Tuning a minibinder against a POTRA domain-containing protein

The target is a POTRA domain-containing protein from a Verrucomicrobiota bacterium, or possibly one domain of it. Its site combines an exposed strand edge with hydrophobic and acidic side chains from nearby strands, a helix and loops.

Target sequence: MKALGFLGLFFIMNGSPLFAGPLQFAGGDGSSIESAVIIRGAKNEGEGISAEHQYLSSHFGSWFLKRQALINKKGRFYDQMQITDKTGSDRLVYFDITEFFAK

Starting binder, 93 residues: EPNFTIILSPTGGFSGASLFQLRQLFLELVQAKELQEELKKAGKDKSEDYKEVTKRIEELLQEMEDLMKAMIAEERAKGDPNATIELDIEDHQ

In silico complex, binder last:
Amino acid sequence: MKALGFLGLFFIMNGSPLFAGPLQFAGGDGSSIESAVIIRGAKNEGEGISAEHQYLSSHFGSWFLKRQALINKKGRFYDQMQITDKTGSDRLVYFDITEFFAK
Amino acid sequence: EPNFTIILSPTGGFSGASLFQLRQLFLELVQAKELQEELKKAGKDKSEDYKEVTKRIEELLQEMEDLMKAMIAEERAKGDPNATIELDIEDHQ
């Protein structure tokens, strides 16, 4: 069987435009609204909120949500997540949720 | 350019259905305020359309306040006496 693995690798490397890709995180590191992590590929709020949690867990490990703000600014929607990590340090992480908001 | 913020603490205690309903009302409020601003910029702030959207905004704010009060009451009844929801509106127009 020639090139089945090669074809798979080739398509992955070329980023096929017809691939209905998984959730994607774009934008910045979430440290401010201007650098918000942009969530793409979520079809509804359930998938979108799961993606926010996935991002937080993968980047900060164990975390606890202290407070959440839903922000509308300049036609976009943001979740501001105030979390506490395992060391007790607080941080704000901003997500641009415009693509899935209220769906 | 209006800025709207809803602050929830604690977020994990409120029911998913109530949160979804609140987010739907929030979207409607944002859309109504955008239309109101467009009408004002077009010089139509004495039009019937402007009056109607202004009334809708007032209704949405009341509906959101009622929902937030009900959500807070439910969480406090479940043993979270510090549950809060705040709506903050900054209108820079």
């Amino acid at each position: 069987m020639k090139a089945l693995g090669f074809l798979g690798l080739f398509f992955i490397m070329n980023g096929s435009p017809l691939f209905a890709g998984p959730l994607q995180f774009a934008g910045g590191d979430g440290s401010s609204i201007e650098s918000a992590v942009i969530i793409r590929g979520a079809k509804n709020e359930g998938e979108g909120i799961s993606a926010e949690h996935q991002y937080l867990s993968s980047h900060f490990g164990s975390w606890f949500l202290k407070r959440q703000a839903l922000i509308n600014k300049k036609g976009r929607f943001y979740d501001q997540m105030q979390i506490t990590d395992k060391t007790g340090s607080d941080r704000l992480v901003y997500f641009d949720i415009t693509e899935f908001f209220a769906k | 350019e209006p800025n709207f913020t809803i602050i929830l603490s604690p977020t994990g205690g409120f029911s998913g259905a109530s949160l979804f309903q609140l987010r739907q009302l929030f979207l409607e409020l944002v859309q109504a305020k955008e239309l109101q601003e467009e009408l004002k910029k077009a010089g139509k702030d004495k039009s019937e359309d402007y009056k109607e959207v202004t009334k809708r905004i007032e209704e949405l704010l009341q509906e959101m306040e009622d929902l937030m009060k009900a959500m807070i009451a439910e969480e406090r009844a479940k043993g979270d006496p510090n549950a809060t929801i705040e709506l903050d509106i900054e209108d820079h127009q």

The binder's first strand pairs with target Gln68, Leu70 and Asn72, while its first helix lies across target Glu45, Phe77, Phe101 and Ala102. All structures and binding outcomes here are computed predictions, not measurements. Each step alters the current lead, the best binder so far.

Step 1 changes phenylalanine 4 to histidine and arginine 23 to tyrosine. Phe4 pairs with target Asn72, and Arg23 forms salt bridges with target Glu45 and Asp79. After these substitutions, the binder is predicted to show a large loss in affinity. No reliable pose emerges. Losing the positive charge may matter, but neither substitution is isolated.

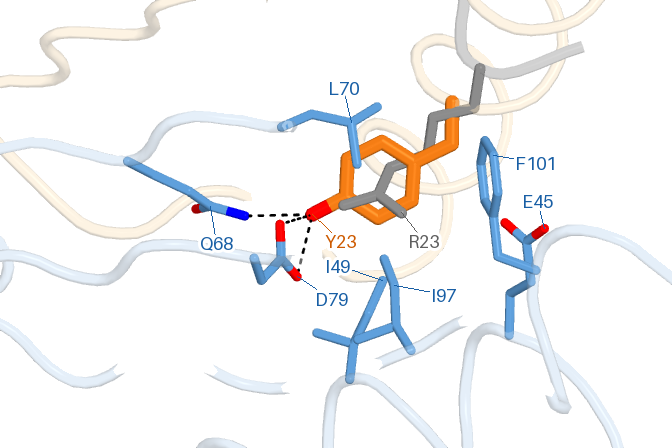
Arginine 23 to tyrosine near target Glu45 and Asp79, with the old side chain gray, the new one orange and target residues blue. These views use one predicted model apiece and draw its polar contacts as dashes; a bond that most other predictions lack is treated as absent in the text.

Step 2 changes phenylalanine 26 to arginine. Phe26, on the helix, nestles among target Leu70, Asn72, Phe77 and Phe101. Applied to the current lead, this is predicted to strongly disfavor binding. The binder cannot be placed with confidence, probably because burying a charge in this largely hydrophobic patch is costly.

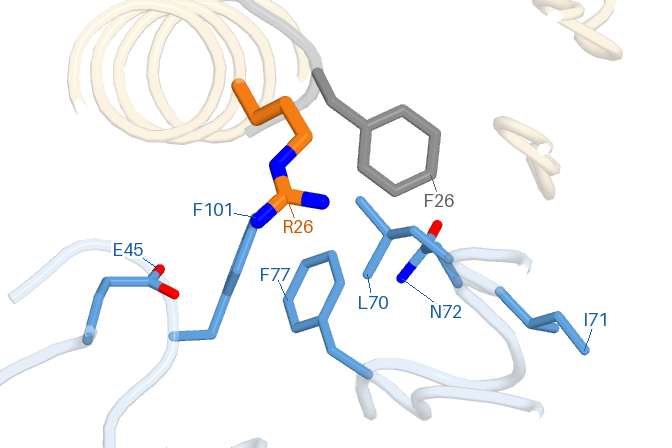
Phenylalanine 26 to arginine beside target Leu70, Phe77 and Phe101.

Step 3 changes arginine 23 to leucine and phenylalanine 26 to histidine, at the positions contacting the target's acidic pair and hydrophobic patch. Predicted binding deteriorates sharply. The pose is uncertain, and either the missing charge or the smaller, more polar ring could be responsible.

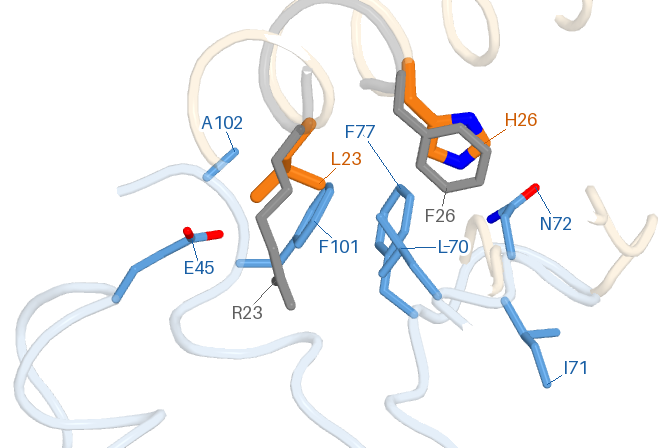
Arginine 23 to leucine and phenylalanine 26 to histidine, overlaid on the earlier pose near target Glu45, Phe77 and Phe101.

Step 4 changes leucine 8 to threonine and leucine 27 to tyrosine. Leu8 pairs with target Gln68, and Leu27 rests against target Phe77, Phe101 and Ala102. Afterward, the binder is expected to gain affinity, and it becomes the current lead. Thr8 adds a hydrogen bond to the target's Gln68 backbone, while Tyr27 offers the same neighbors an aromatic ring. Either could explain the gain.

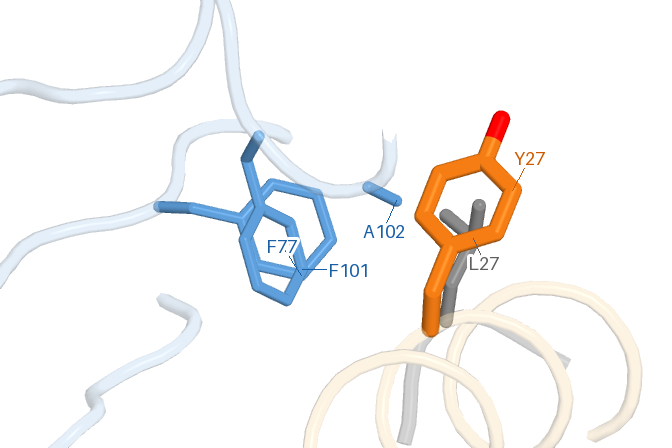
Leucine 27 to tyrosine beside target Phe77, Phe101 and Ala102.

Step 5 changes arginine 23 to tryptophan and glutamine 24 to isoleucine. Arg23 bridges the target's acidic pair, and Gln24 hydrogen-bonds to the backbone of target Ala102. Together, the substitutions heavily disfavor modelled binding. No dependable pose remains, perhaps because neither new side chain can reproduce those polar interactions.

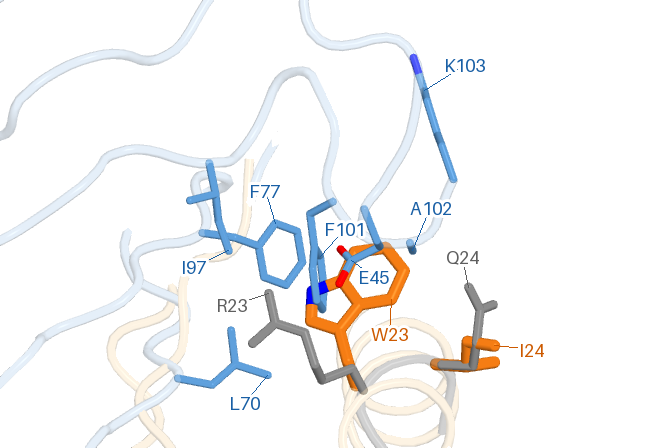
Arginine 23 to tryptophan and glutamine 24 to isoleucine, overlaid on the earlier pose near target Glu45, Phe101 and Ala102.

Step 6 changes isoleucine 6 to valine and phenylalanine 26 to aspartate. Ile6 pairs with and leans against target Leu70, which Phe26 also contacts. Computed binding falls far below that of the current lead. The complex is poorly defined. Valine trims just one carbon, so a charge in the hydrophobic patch seems the likelier cause.

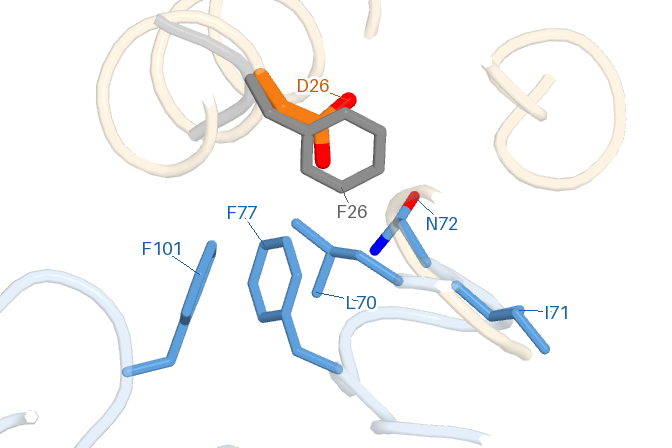
Phenylalanine 26 to aspartate, overlaid on the earlier pose near target Leu70, Phe77 and Phe101.

Step 7 changes asparagine 3 to threonine and glutamine 24 to tryptophan. Asn3, in a loop, grazes target Asn72 and Lys74, while Gln24 bonds to target Ala102. The binder is predicted to show roughly equal affinity, so the current lead stays. Thr3 remains peripheral, and Trp24 touches target Ala102 without the hydrogen bond, suggesting that bond is dispensable.

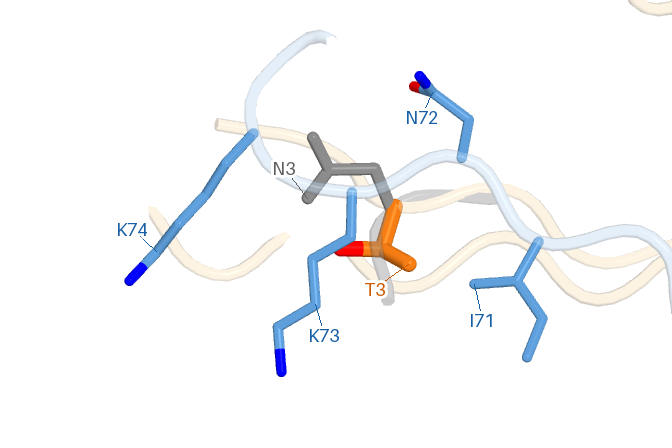
Asparagine 3 to threonine beside target Ile71 through Lys74.

Step 8 changes phenylalanine 26 to tryptophan and glutamate 34 to aspartate. Phe26 occupies the hydrophobic patch, whereas Glu34 only brushes target Gly75. Applied to the current lead, the pair is expected to strongly disfavor binding. Trp26 stays on the patch but loses target Asn72, Asp34 makes no lasting contact, and binder Arg23 leaves target Leu70. The larger ring may nudge the helix out of place.

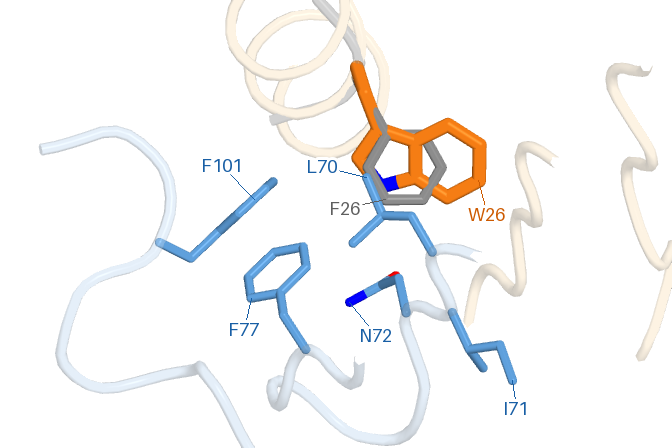
Phenylalanine 26 to tryptophan beside target Leu70, Asn72, Phe77 and Phe101.

Step 9 changes phenylalanine 26 to methionine and tyrosine 27 to lysine. Both original rings lie against target Phe77 and Phe101. Predicted binding deteriorates versus the current lead. Neither replacement reaches target Phe77, and contacts gained elsewhere apparently cannot compensate.

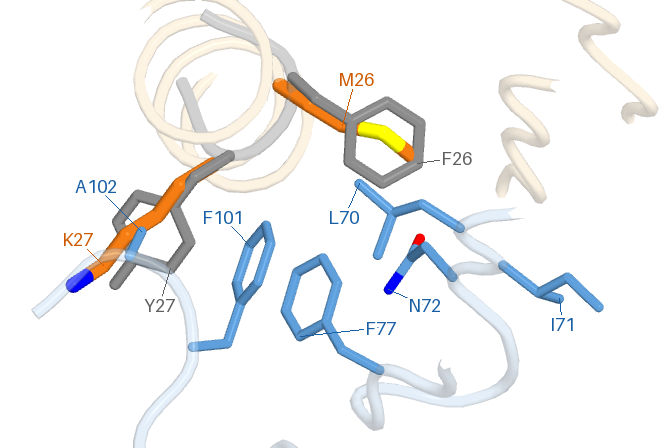
Phenylalanine 26 to methionine and tyrosine 27 to lysine near target Phe77, Phe101 and Ala102.

Step 10 changes threonine 8 back to leucine and leucine 19 to tyrosine. Thr8 bonds to target Gln68, while Leu19, on the helix, has no stable partner on the target. After both substitutions, the binder shows a predicted gain in affinity and becomes the current lead. Leu8 keeps only the backbone pairing, but Tyr19 packs against and hydrogen-bonds to target Gln68, and binder Phe20 and Arg23 now reach target Ile49. Tyrosine's reach and hydroxyl plausibly help, though it is not tested alone.

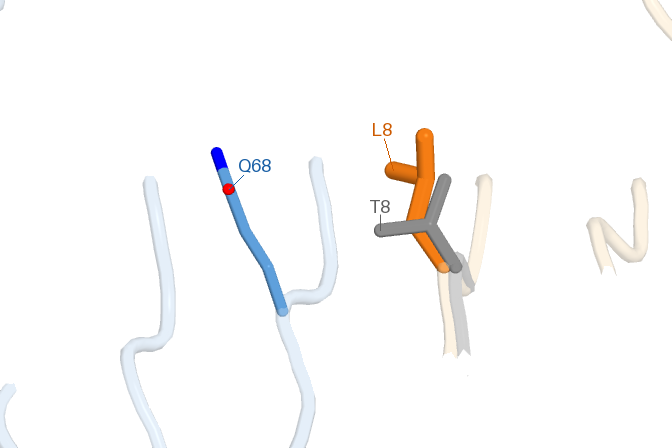
Threonine 8 to leucine beside target Gln68.

Step 11 changes proline 10 to leucine. Pro10, in the first strand, lightly contacts target Lys66. This substitution is predicted to strongly favor binding and is carried forward. The pose shifts, and the strand pairing slides by two residues: binder Ile6, Leu8 and Leu10 now pair with target Asn72, Leu70 and Gln68, respectively. Binder Pro2 also settles against target Lys74 and Gly75. Proline lacks a backbone amide hydrogen, so replacing it probably permits this new register.

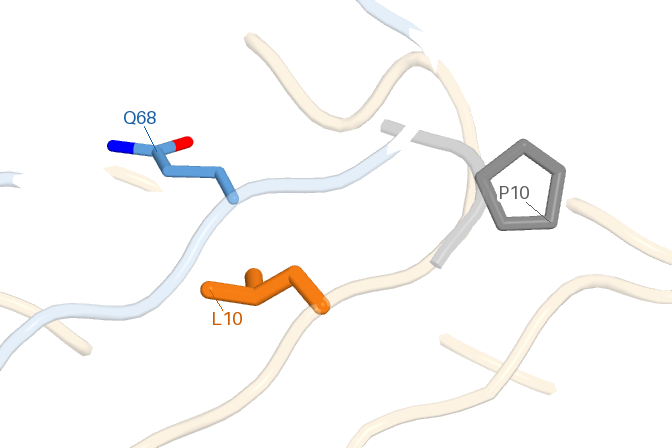
Proline 10 to leucine beside target Gln68, with the old binder overlaid on the new pose.

Step 12 changes glutamate 1 to glycine and leucine 8 to phenylalanine. Glu1 skims target Lys74, while Leu8 meets target Leu70 through both backbone and side chain. Modelled binding deteriorates. Phe8 keeps those contacts, but Gly1 has no steady partner, and binder Pro2, Thr5 and Phe26 lose target Gly75, Lys73 and Ile71, respectively. A bulkier ring or a floppier terminus could be loosening the fit.

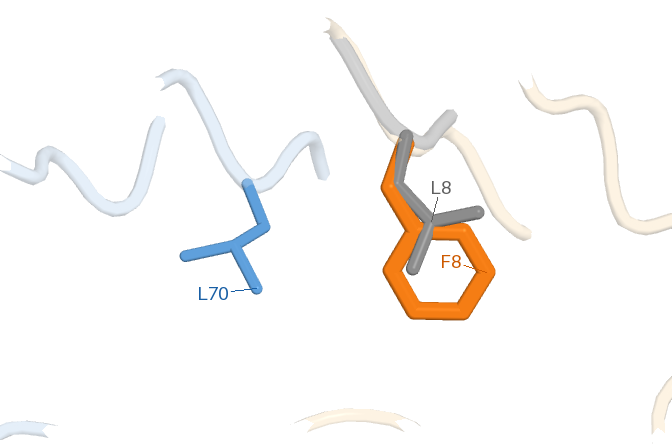
Leucine 8 to phenylalanine beside target Leu70.

Step 13 changes leucine 10 to phenylalanine. Leu10 pairs with target Gln68 through its backbone. The binder is expected to show about the same affinity, and the current lead stands. Phe10 keeps the pairing and adds packing against target Gln68 and Leu70, so more contact need not improve a design.

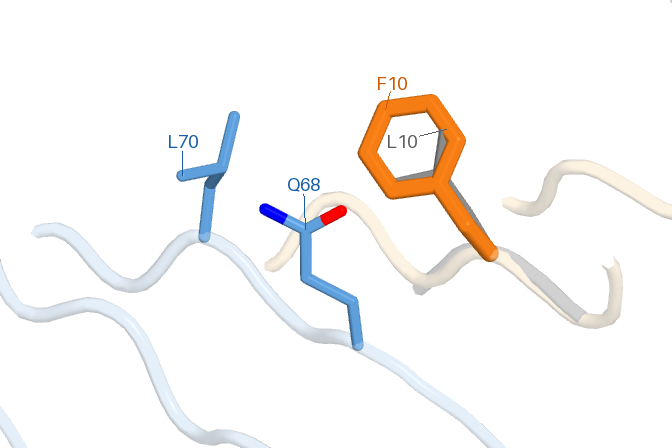
Leucine 10 to phenylalanine beside target Gln68 and Leu70.

Step 14 changes threonine 5 to valine and leucine 10 to methionine. Thr5 rests on target Lys73, and Leu10 pairs with target Gln68. The substitutions are about neutral for computed binding and are not kept. Both contacts survive, and new hydrogen bonds to target Lys66 and Arg67 bring no evident benefit. Position 10 seems to matter mainly for its backbone.

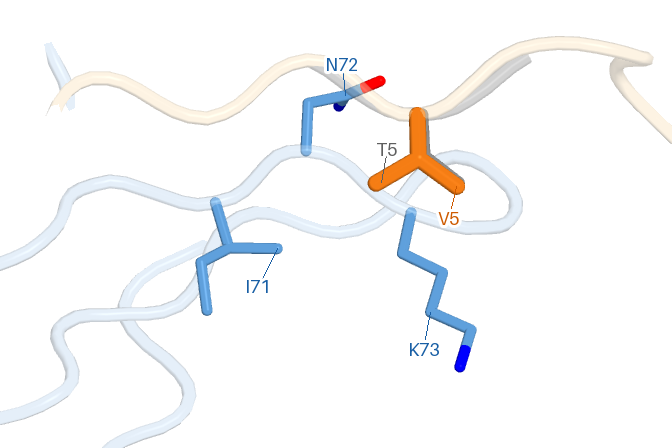
Threonine 5 to valine beside target Ile71, Asn72 and Lys73.

Step 15 changes isoleucine 6 to leucine and leucine 8 to aspartate. Ile6 pairs with target Asn72, and Leu8 pairs with and covers target Leu70. Predicted binding deteriorates greatly. The strand slips back to its original register, with Leu6 opposite target Leu70 and Asp8 opposite target Gln68. This may reflect a preference for a hydrophobic side chain over a charge beside target Leu70.

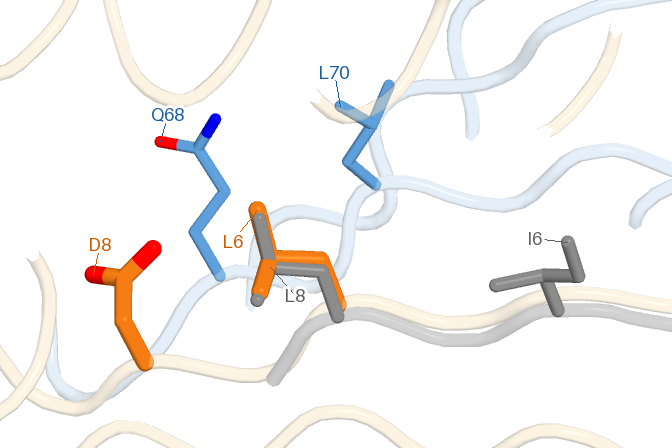
Isoleucine 6 to leucine and leucine 8 to aspartate near target Gln68 and Leu70, with the old binder overlaid on the new pose.

Step 16 changes isoleucine 6 to valine. Ile6 pairs with target Asn72. After this substitution, predicted affinity roughly matches the current lead, which is retained. Val6 preserves the pairing, although binder Thr5 loses target Lys73. Isoleucine and valine both suit strands, which likely explains the tolerance.

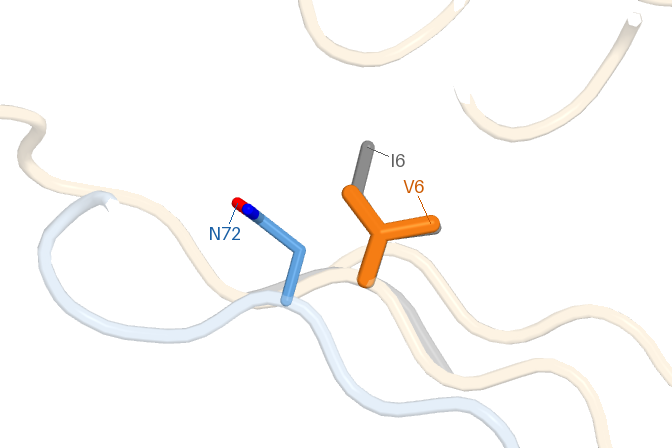
Isoleucine 6 to valine beside target Asn72, with the old binder overlaid on the new pose.

The best design comes from step 11 and carries proline 10 to leucine, leucine 19 to tyrosine and leucine 27 to tyrosine. It is predicted to bind far better than the start, with a confidently modelled interface.

Final sequence: EPNFTIILSLTGGFSGASYFQLRQLFYELVQAKELQEELKKAGKDKSEDYKEVTKRIEELLQEMEDLMKAMIAEERAKGDPNATIELDIEDHQ

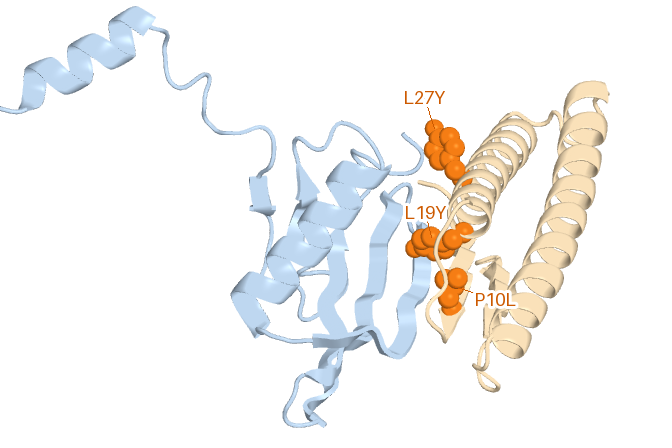
The final complex, with the target pale blue, the binder pale orange and side chains that differ from the start as orange spheres.

The predictions favor a binder strand whose positions 6, 8 and 10 pair with target Asn72, Leu70 and Gln68. Position 6 takes isoleucine or valine, position 8 suits leucine, and position 10 accepts leucine, phenylalanine or methionine. On the helix, they favor Arg23 against target Glu45 and Phe26 in the hydrophobic patch. Tyr19 at target Gln68 and Tyr27 over target Phe77 and Phe101 also appear helpful, though each arrives with another substitution.

The clearest things to avoid in the binder are proline at 10 and a charge at 26. Paired substitutions also caution against other replacements for Phe26, removing the charge at 23, lysine at 27, and aspartate or phenylalanine at 8.